# Shaping a minibinder against a focal adhesion targeting domain

A lone phenylalanine sits near one end of a helical surface otherwise lined with valines, methionines and other aliphatic side chains, interspersed with polar and charged ones. This surface belongs to the target, a focal adhesion kinase targeting (FAT) domain-containing protein from Bilateria. Its partner here was a three-helix minibinder of 74 residues.

Target sequence: MEPIPTARLDRTHDKVCDVTTSVVAVMLLFQGVQQAKIENYVDLVKKVGLELRTLLTSVDQLVPHFPPSTHREVEMADKVLSKDMAELVSALKLAERYSNTTLDNEYRKGMLSAAHILAMNAKNLLDVLDHVRIQHPHVKVYFSSSNRS

Starting binder: DDEDEFEWYEQMFELAYALLERLARARGIDPSYLERIFEYPREKFREPGDDEEAFREIFRIMMKYLRELLREAR

Structure prediction before any mutation:
């Protein structure tokens, strides 16, 4: 497999990268649950939590610059992610409780389902942010952290 | 049960590809490079008799490229 060609972006950090990074972290959890023993799930869920916290902080910084008409949709997508994260933690606790039992595979699938739902809803937030940028181009300036300079 | 997991893999694969395309576009990389790289693995997903281990391996490779592109963006 040939490496993907790289043409570096200049050093501008785009807050959309925070959303993308969070989705990737959830996808790594999904991959890891399939391949790893229960003791590795905790580290993967912690990584997801850290990335989600960064993402939601970035969204909080963006929303005040959005037209008020967009706030409910963004805030609902945000709340859904918080709920999905809580469900992922609950799924982890069940997977830990029932590890090394005949129900291990059932609760491993619970982790996969929770991770899948979180990934899809994180992508939905990305899509919502994209729609706001398309319909309200003036907000694009706030997605770049270098804009504060 | 296994059908559900396979469907989740397909959706996660398509999600990973969409993110790769998005990052490539942000970096000024022609997305057709991604099509050429992953065309063969995507065909393997659609063939009768594909197994879960092959899908997991293709997904692992795609995640590797995503992580590299994200690392360079930060």

All structures and effects on binding were computed from a model of the complex, and none was measured. Each trial altered the current lead, the best design up to that point, and was compared with it. Target residues are labelled as such; all others belong to the binder.

## Trial 1: Leu23 to Lys, Leu66 to Phe

Leu23, in the first helix, packed against target Thr20, and Leu66, in the third, against target Val24. The binder bearing lysine and phenylalanine there was predicted to engage the target far less tightly than the starting design. No reliable binding arrangement emerged. Either a charge or a bulky ring may have disturbed the nonpolar packing.

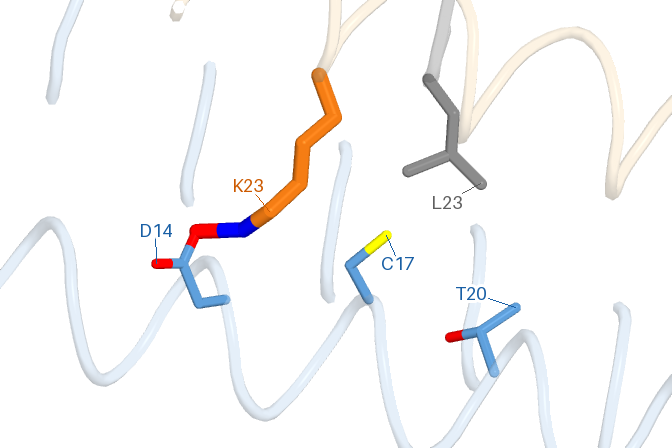
Leu23 to Lys near target Asp14, Cys17 and Thr20, with the old side chain gray, the new one orange and target residues blue. These views use one predicted model apiece and draw its polar contacts as dashes; the text follows the consensus of the predictions, so the two can differ.

## Trial 2: Gln11 to Thr, Leu66 to Ala

Gln11, in the first helix, lay against target His116 and hydrogen-bonded to it, while Leu66 covered target Val24. In the model, shortening both left the binder much worse at binding, with its position uncertain. Threonine may not reach the histidine, and alanine would cover less of the valine.

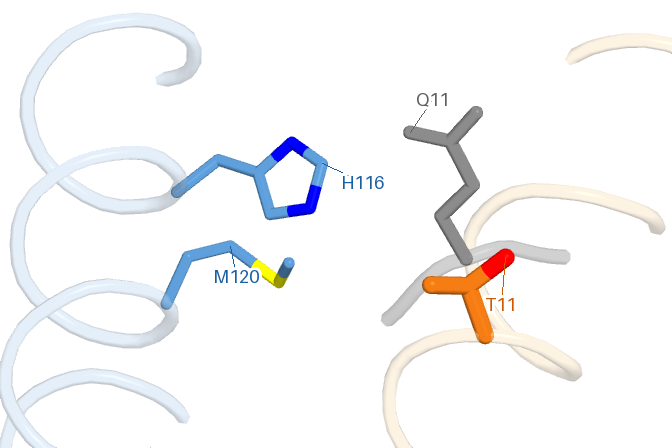
Gln11 to Thr beside target His116 and Met120.

## Trial 3: Asp2 to Tyr, Gln11 to Glu, Arg27 to Phe

Asp2 grazed target Lys109, Arg27 brushed target Ala7 and Leu9, and Gln11 bonded to target His116. With these changes, the binder was expected to bind far less readily, and it could not be placed with confidence. Glutamate keeps glutamine's shape but trades a hydrogen-bond donor for a charge, which may have mattered, as may either new ring.

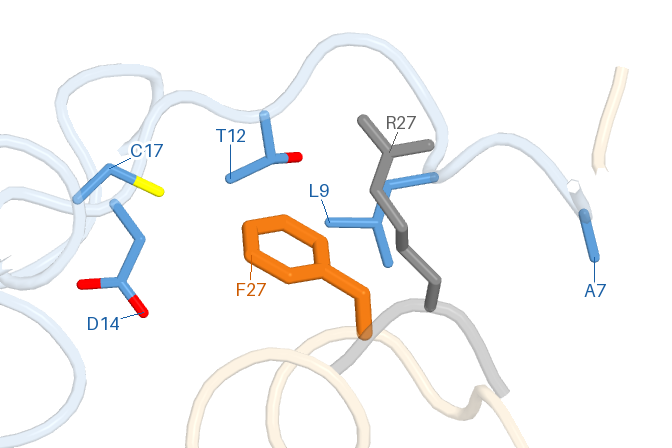
Arg27 to Phe, laid onto the earlier design's pose, near target Ala7, Leu9 and Thr12.

## Trial 4: Leu15 to Gly, Glu72 to Leu

Leu15, midway along the first helix, nestled among target Val23, Met27, Ala119, Met120 and Lys123. Glu72, near the binder's end, touched target Thr6. After both changes, the complex was predicted to form much less readily, and its geometry was unresolved. Glycine was the likelier cause, since it removes a central side chain and destabilizes helices.

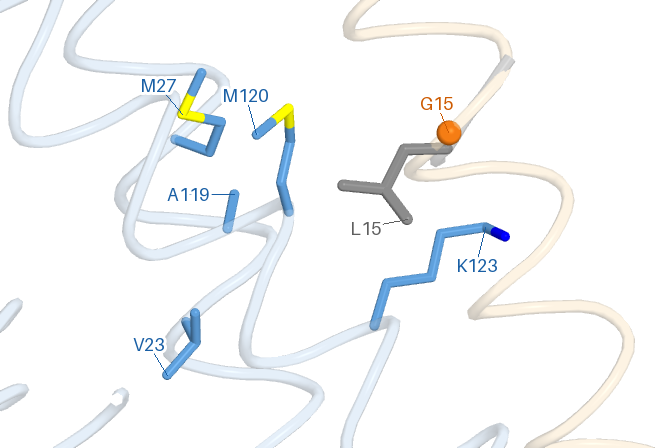
Leu15 to Gly among target Val23, Met27, Ala119, Met120 and Lys123.

## Trial 5: Ile29 to Met, Tyr65 to Asn, Leu66 to Trp

Ile29, in a loop, skimmed target Pro5 and Ala7. Tyr65 packed on target Met1, Pro3 and Ile4 and bonded to the backbone of target Glu2, while Leu66 met target Val24. This variant was computed to grip far less tightly than the current lead and had no dependable pose. Leu66 may occupy a size-sensitive space, although it was never changed alone.

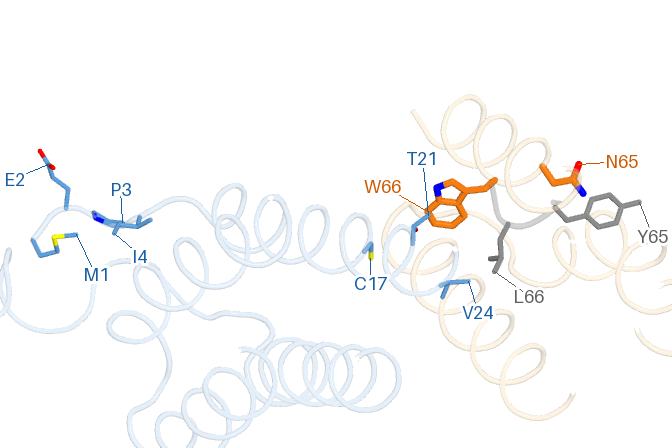
Leu66 to Trp and Tyr65 to Asn, with target Met1 through Ile4, Cys17, Thr21 and Val24.

## Trial 6: Leu34 to Trp, Met63 to Asn

Leu34, in the second helix, touched target Ile4. Met63, in the third, spanned target Val24, Met27 and Leu28. In the model, the pair of changes left the binder worse at binding, and its placement was doubtful. Asparagine's polar amide plausibly suited that greasy patch poorly, though the tryptophan could also have interfered.

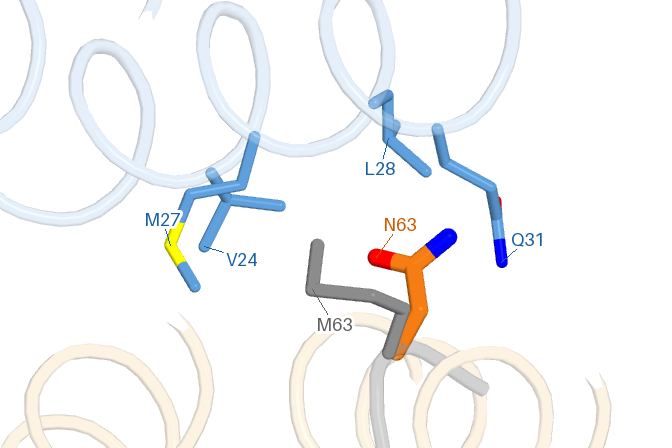
Met63 to Asn, laid onto the earlier design's pose, facing target Val24, Met27, Leu28 and Gln31.

## Trial 7: Trp8 to Leu, Met63 to Val

Trp8, in the first helix, lay among target Phe30, Leu112, Ser113 and His116, and Met63 covered target Val24, Met27 and Leu28. With both replaced, the binder was predicted to bind far more readily, and it became the current lead.

Leu8 kept the tryptophan's partners, while Val63 rested on target Met27. Tyr9 gained a hydrogen bond to the backbone of target Phe30 and contact with target Leu112, and Met12 reached target Val26. Met12 and Leu15 left target Met27, and Arg67 drew back from target Leu28. Smaller nonpolar side chains may have let the helices settle differently, but neither change could be credited alone.

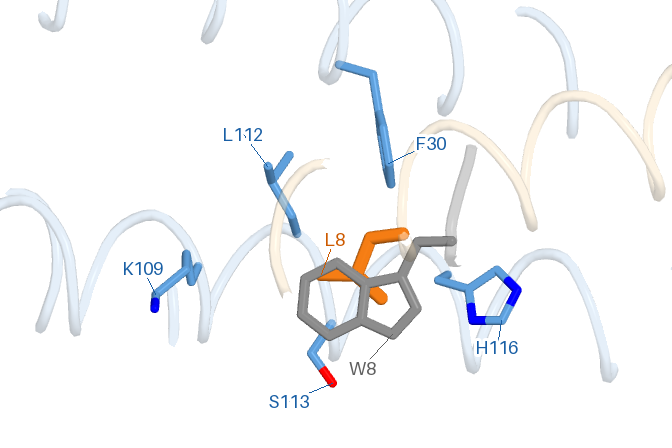
Trp8 to Leu among target Phe30, Lys109, Leu112, Ser113 and His116.

## Trial 8: Asp1 to Ser, Tyr65 to Glu

The backbone of Asp1 hydrogen-bonded to target Lys109, whereas Tyr65 no longer had a lasting partner on the target. After these changes, the complex was expected to form about as readily, so the current lead stayed. Ser1 only grazed the lysine, Glu65 made no steady contact, and Leu8 slipped from target His116. Both changed positions seemed peripheral.

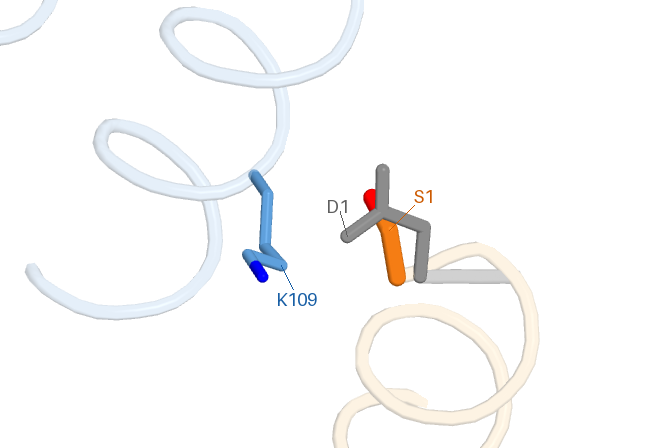
Asp1 to Ser beside target Lys109.

## Trial 9: Glu5 to Ser, Leu23 to Phe, Arg27 to Thr

Along the first helix, Glu5 packed on target Lys109 and Leu112, Leu23 met target Val16, and Arg27 had no stable target contact. The variant was predicted to engage far less tightly than the current lead. Ser5 scarcely reached the lysine, Phe23 touched target Val16 and Cys17, and Thr27 met target Leu9. The added contacts evidently did not compensate, perhaps because packing at position 5 was lost or the ring fitted awkwardly.

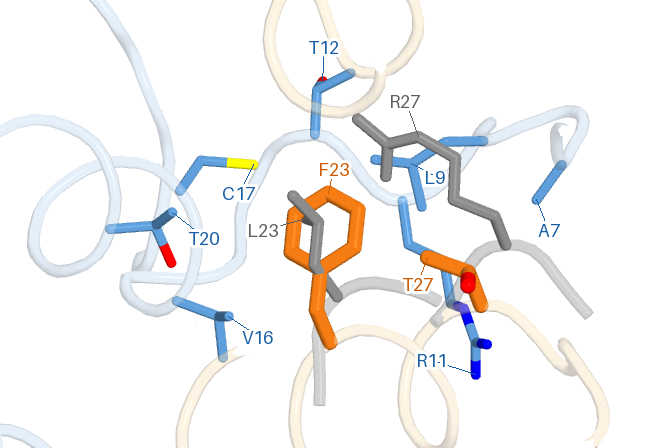
Leu23 to Phe and Arg27 to Thr near target Leu9, Val16, Cys17 and Thr20.

## Trial 10: Leu15 to Met, Leu19 to Met

Leu15 contacted target Ala119, Met120 and Lys123, and Leu19, a turn further on, contacted target Val19, Val23 and Lys123. In the model, the methionines left the binder worse at binding.

Both retained those partners, and Met19 added target Thr20 and Leu126. Met12 regained target Met27, and hydrogen bonds linked Tyr9 to the backbone of target Gln34 and Arg27 to target His13, while Leu8 lost target His116. These mostly added contacts did not explain the decline; methionine's flexibility may have carried a cost.

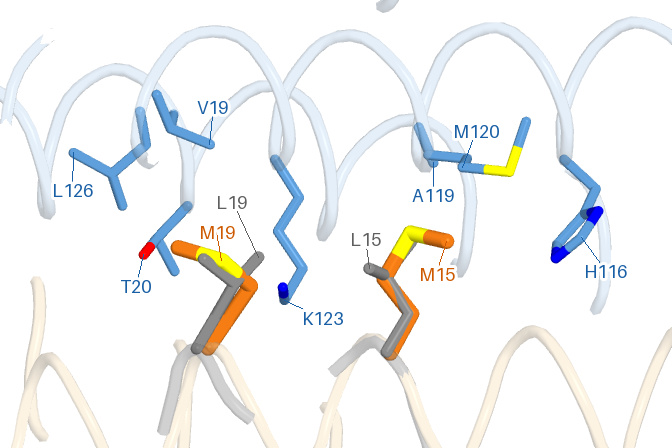
Leu19 to Met and Leu15 to Met against target Val19, Thr20, Ala119, Met120, Lys123 and Leu126.

## Trial 11: Leu69 to Ile, Leu70 to Arg

Late in the third helix, Leu69 made no consistent target contact, while Leu70 packed on target Cys17, Thr20 and Thr21. The altered binder was computed to bind much less readily and found no convincing pose. A long, charged arginine probably suited this uncharged patch badly, although isoleucine might also have disturbed the helix.

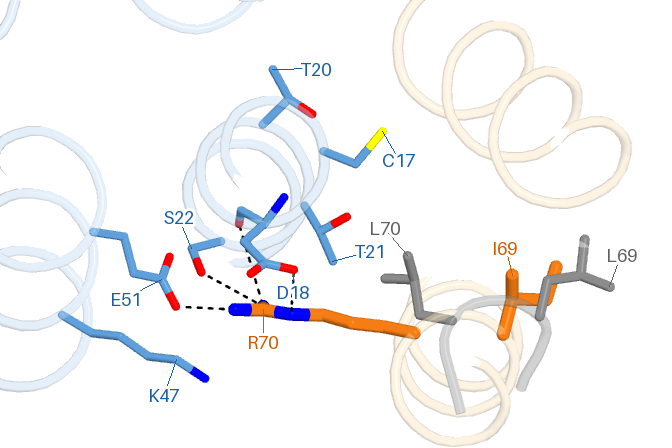
Leu70 to Arg and Leu69 to Ile near target Cys17, Asp18, Thr20 and Thr21.

## Trial 12: Glu5 to Leu, Met12 to Val, Leu15 to Ile

Glu5 touched target Lys109 and Leu112. Met12 reached target Val26, Phe30, His116 and Ala119, and Leu15 lay on target Ala119, Met120 and Lys123. With all three changed, the complex was predicted to form more readily, and this design became the current lead.

Leu5 kept target Lys109, Val12 kept target Phe30 and His116, and Ile15 packed on target Val23, Ala119 and Met120. Tyr9 lost target Leu112. Contacts thinned overall, so the gain may have come from the fit of compact, branched side chains, though no single change was isolated.

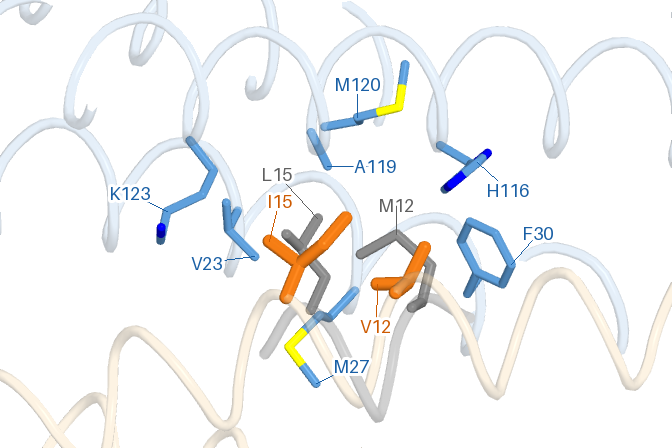
Met12 to Val and Leu15 to Ile facing target Val23, Phe30, His116, Ala119 and Met120.

## Trial 13: Leu5 to Ala, Arg22 to His, Leu66 to Ile

Leu5 packed on target Lys109, and Leu66 on target Thr20 and Val24. Arg22, in the first helix, lay across target Val16 and Leu126 and formed a salt bridge with target Asp130. The variant was expected to engage less tightly than the current lead. Ile66 preserved the leucine's contacts, but Ala5 hardly met the lysine and His22 retained only target Val16. Histidine is shorter than arginine and mostly neutral, so the missing salt bridge was a plausible contributor.

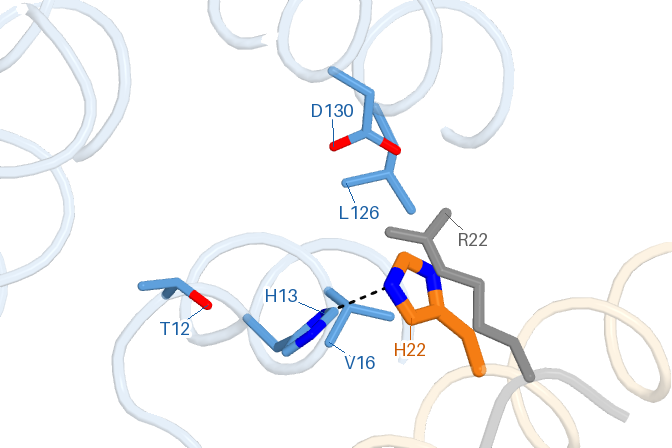
Arg22 to His near target Val16, Leu126 and Asp130.

## Trial 14: Asp1 to Lys, Ala18 to Tyr, Leu70 to Ala

Asp1 bonded through its backbone to target Lys109, Ala18 in the first helix grazed target Lys123, and Leu70 covered target Cys17, Thr20 and Thr21. In the model, these changes left the binder about as good at binding, and the current lead was kept.

Lys1 had no steady partner, and Ala70 only skimmed target Cys17 and Thr20. Tyr18 hydrogen-bonded to target Asp127 and packed on target Lys123, which Leu19 relinquished. Gains and losses may have cancelled, or Leu70's bulk may have been dispensable.

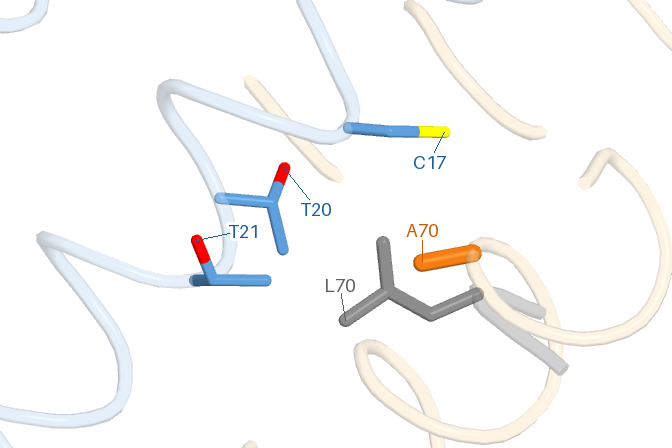
Leu70 to Ala opposite target Cys17, Thr20 and Thr21.

## Trial 15: Tyr9 to Leu, Leu19 to Thr, Leu70 to Pro

Tyr9 packed on target Phe30 and bonded to its backbone. Leu19 met target Val19, Val23 and Lys123, and Leu70 met target Cys17, Thr20 and Thr21. So changed, the binder was predicted to bind far less readily, with no trustworthy placement. Any of the changes could have contributed: leucine lacks tyrosine's hydroxyl, threonine offers less nonpolar surface, and proline interrupts helices.

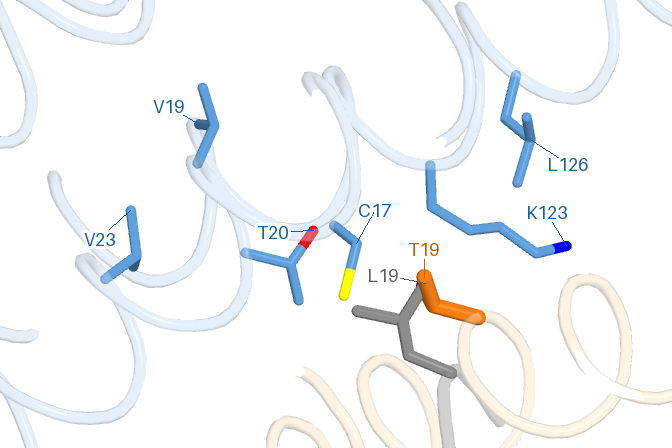
Leu19 to Thr near target Val19, Thr20, Val23, Lys123 and Leu126.

## Trial 16: Leu20 to Phe, Met62 to Ala

Leu20, in the first helix, had no persistent target contact, while Met62, in the third, packed on target Met27. After these changes, the complex was computed to form much less readily.

Phe20 also stayed clear of the target, and Ala62 only brushed the methionine. Tyr9 regained target Leu112, and Arg22 gained a salt bridge to target Asp127 but approached the like-charged target Lys123. Uncovering target Met27 may have been costly, or the changes may have upset the binder's own packing.

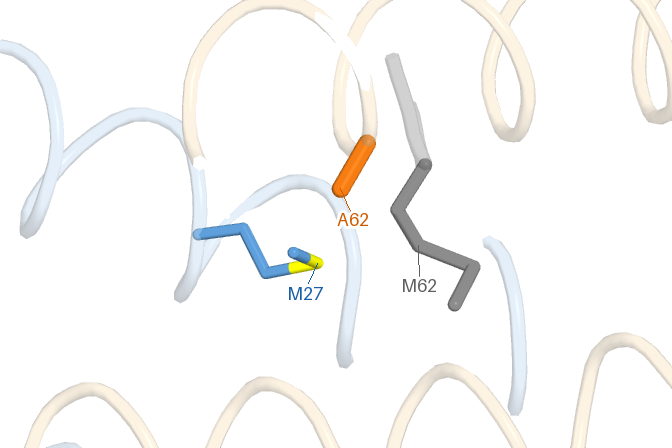
Met62 to Ala beside target Met27.

## Trial 17: Tyr33 to Arg, Arg56 to Leu

Tyr33, in the second helix, made no steady target contact. Arg56, in the third, touched target Gln34 and bonded through its backbone to target Gln31. This variant was predicted to engage about as tightly as the current lead, which was retained. Arg33 remained free of the target, while Leu56 kept both interactions and added packing on target Gln31. A backbone hydrogen bond needs no particular side chain, which may explain the tolerance.

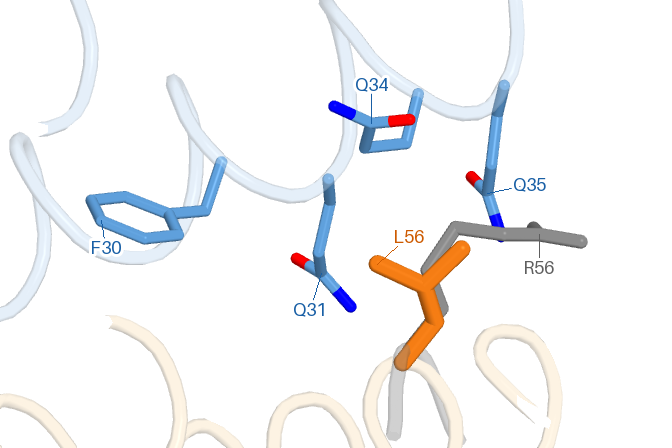
Arg56 to Leu near target Phe30, Gln31, Gln34 and Gln35.

## Trial 18: Leu8 to His, Ile15 to Pro, Arg60 to Ala

Leu8 sat among target Phe30, Leu112, Ser113 and His116, Ile15 packed on target Val23, Ala119 and Met120, and Arg60 just reached target Gln31. In the model, these changes left the binder far worse at binding, with no settled pose. Proline probably distorted the first helix, and polar histidine may have been a poor substitute for leucine.

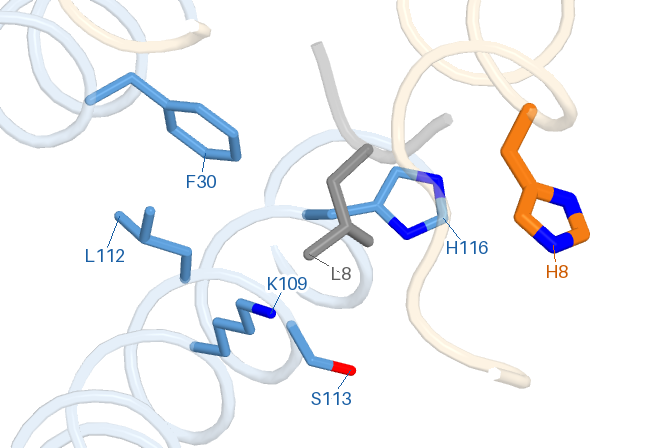
Leu8 to His, laid onto the earlier design's pose, among target Phe30, Leu112, Ser113 and His116.

## Trial 19: Leu19 to Thr, Arg67 to Ile

Leu19 packed on target Val19, Val23 and Lys123, whereas Arg67, in the third helix, lightly touched target Val24 and Leu28. With both replaced, the binder was expected to bind far less readily, and its position was again uncertain. Threonine at position 19 had now accompanied large losses in different combinations, suggesting that leucine's nonpolar reach mattered there.

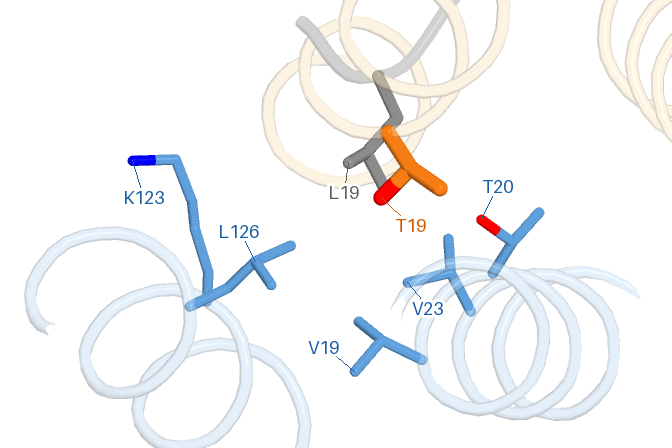
Leu19 to Thr facing target Val19, Val23 and Lys123.

## The resulting design

The best design came from trial 12 and carried Glu5 to Leu, Trp8 to Leu, Met12 to Val, Leu15 to Ile and Met63 to Val. It was predicted to bind far better than the starting design, with a confidently modelled interface.

Final binder: DDEDLFELYEQVFEIAYALLERLARARGIDPSYLERIFEYPREKFREPGDDEEAFREIFRIMVKYLRELLREAR

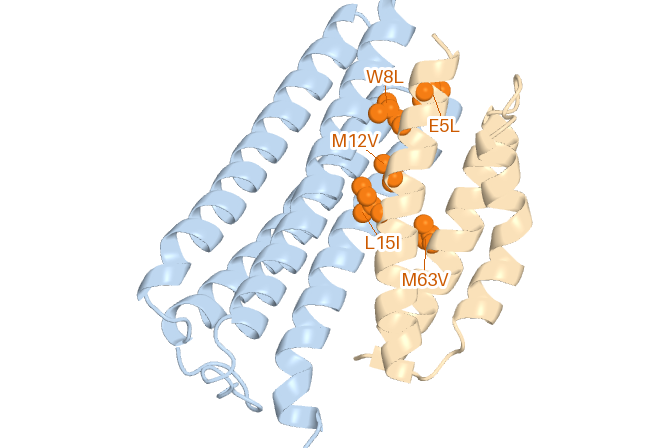
The whole final complex, with the target pale blue, the binder pale orange and side chains that differ from the start as orange spheres.

## What this target wants from a binder

The predictions favored a first helix presenting a stripe of moderately sized, branched, nonpolar side chains. Leu8 and Val12 packed on target Phe30 and His116, Ile15 on target Val23, Ala119 and Met120, and Leu19 and Leu23 continued toward target Val19 and Val16. From the third helix, Phe59, Met62 and Val63 covered target Met27, and Leu66 covered target Thr20 and Val24.

At the margins, the favored designs kept specific polar interactions: Tyr9 with the backbone of target Phe30, Gln11 with target His116, and Arg22 with target Asp130. Leucine served at position 5 against target Lys109. Positions 1, 33, 56 and, in the later pose, 65 appeared tolerant, and position 70 accepted alanine in one combination.

The predictions argued against glycine or proline in the contact helices, polar or charged side chains on the nonpolar face, large rings at positions 23 and 66, and trimming positions 62 and 66 to alanine. Because changes always came in groups, each of these preferences remained an inference. Overall, the predictions favored a good fit over simply adding contacts.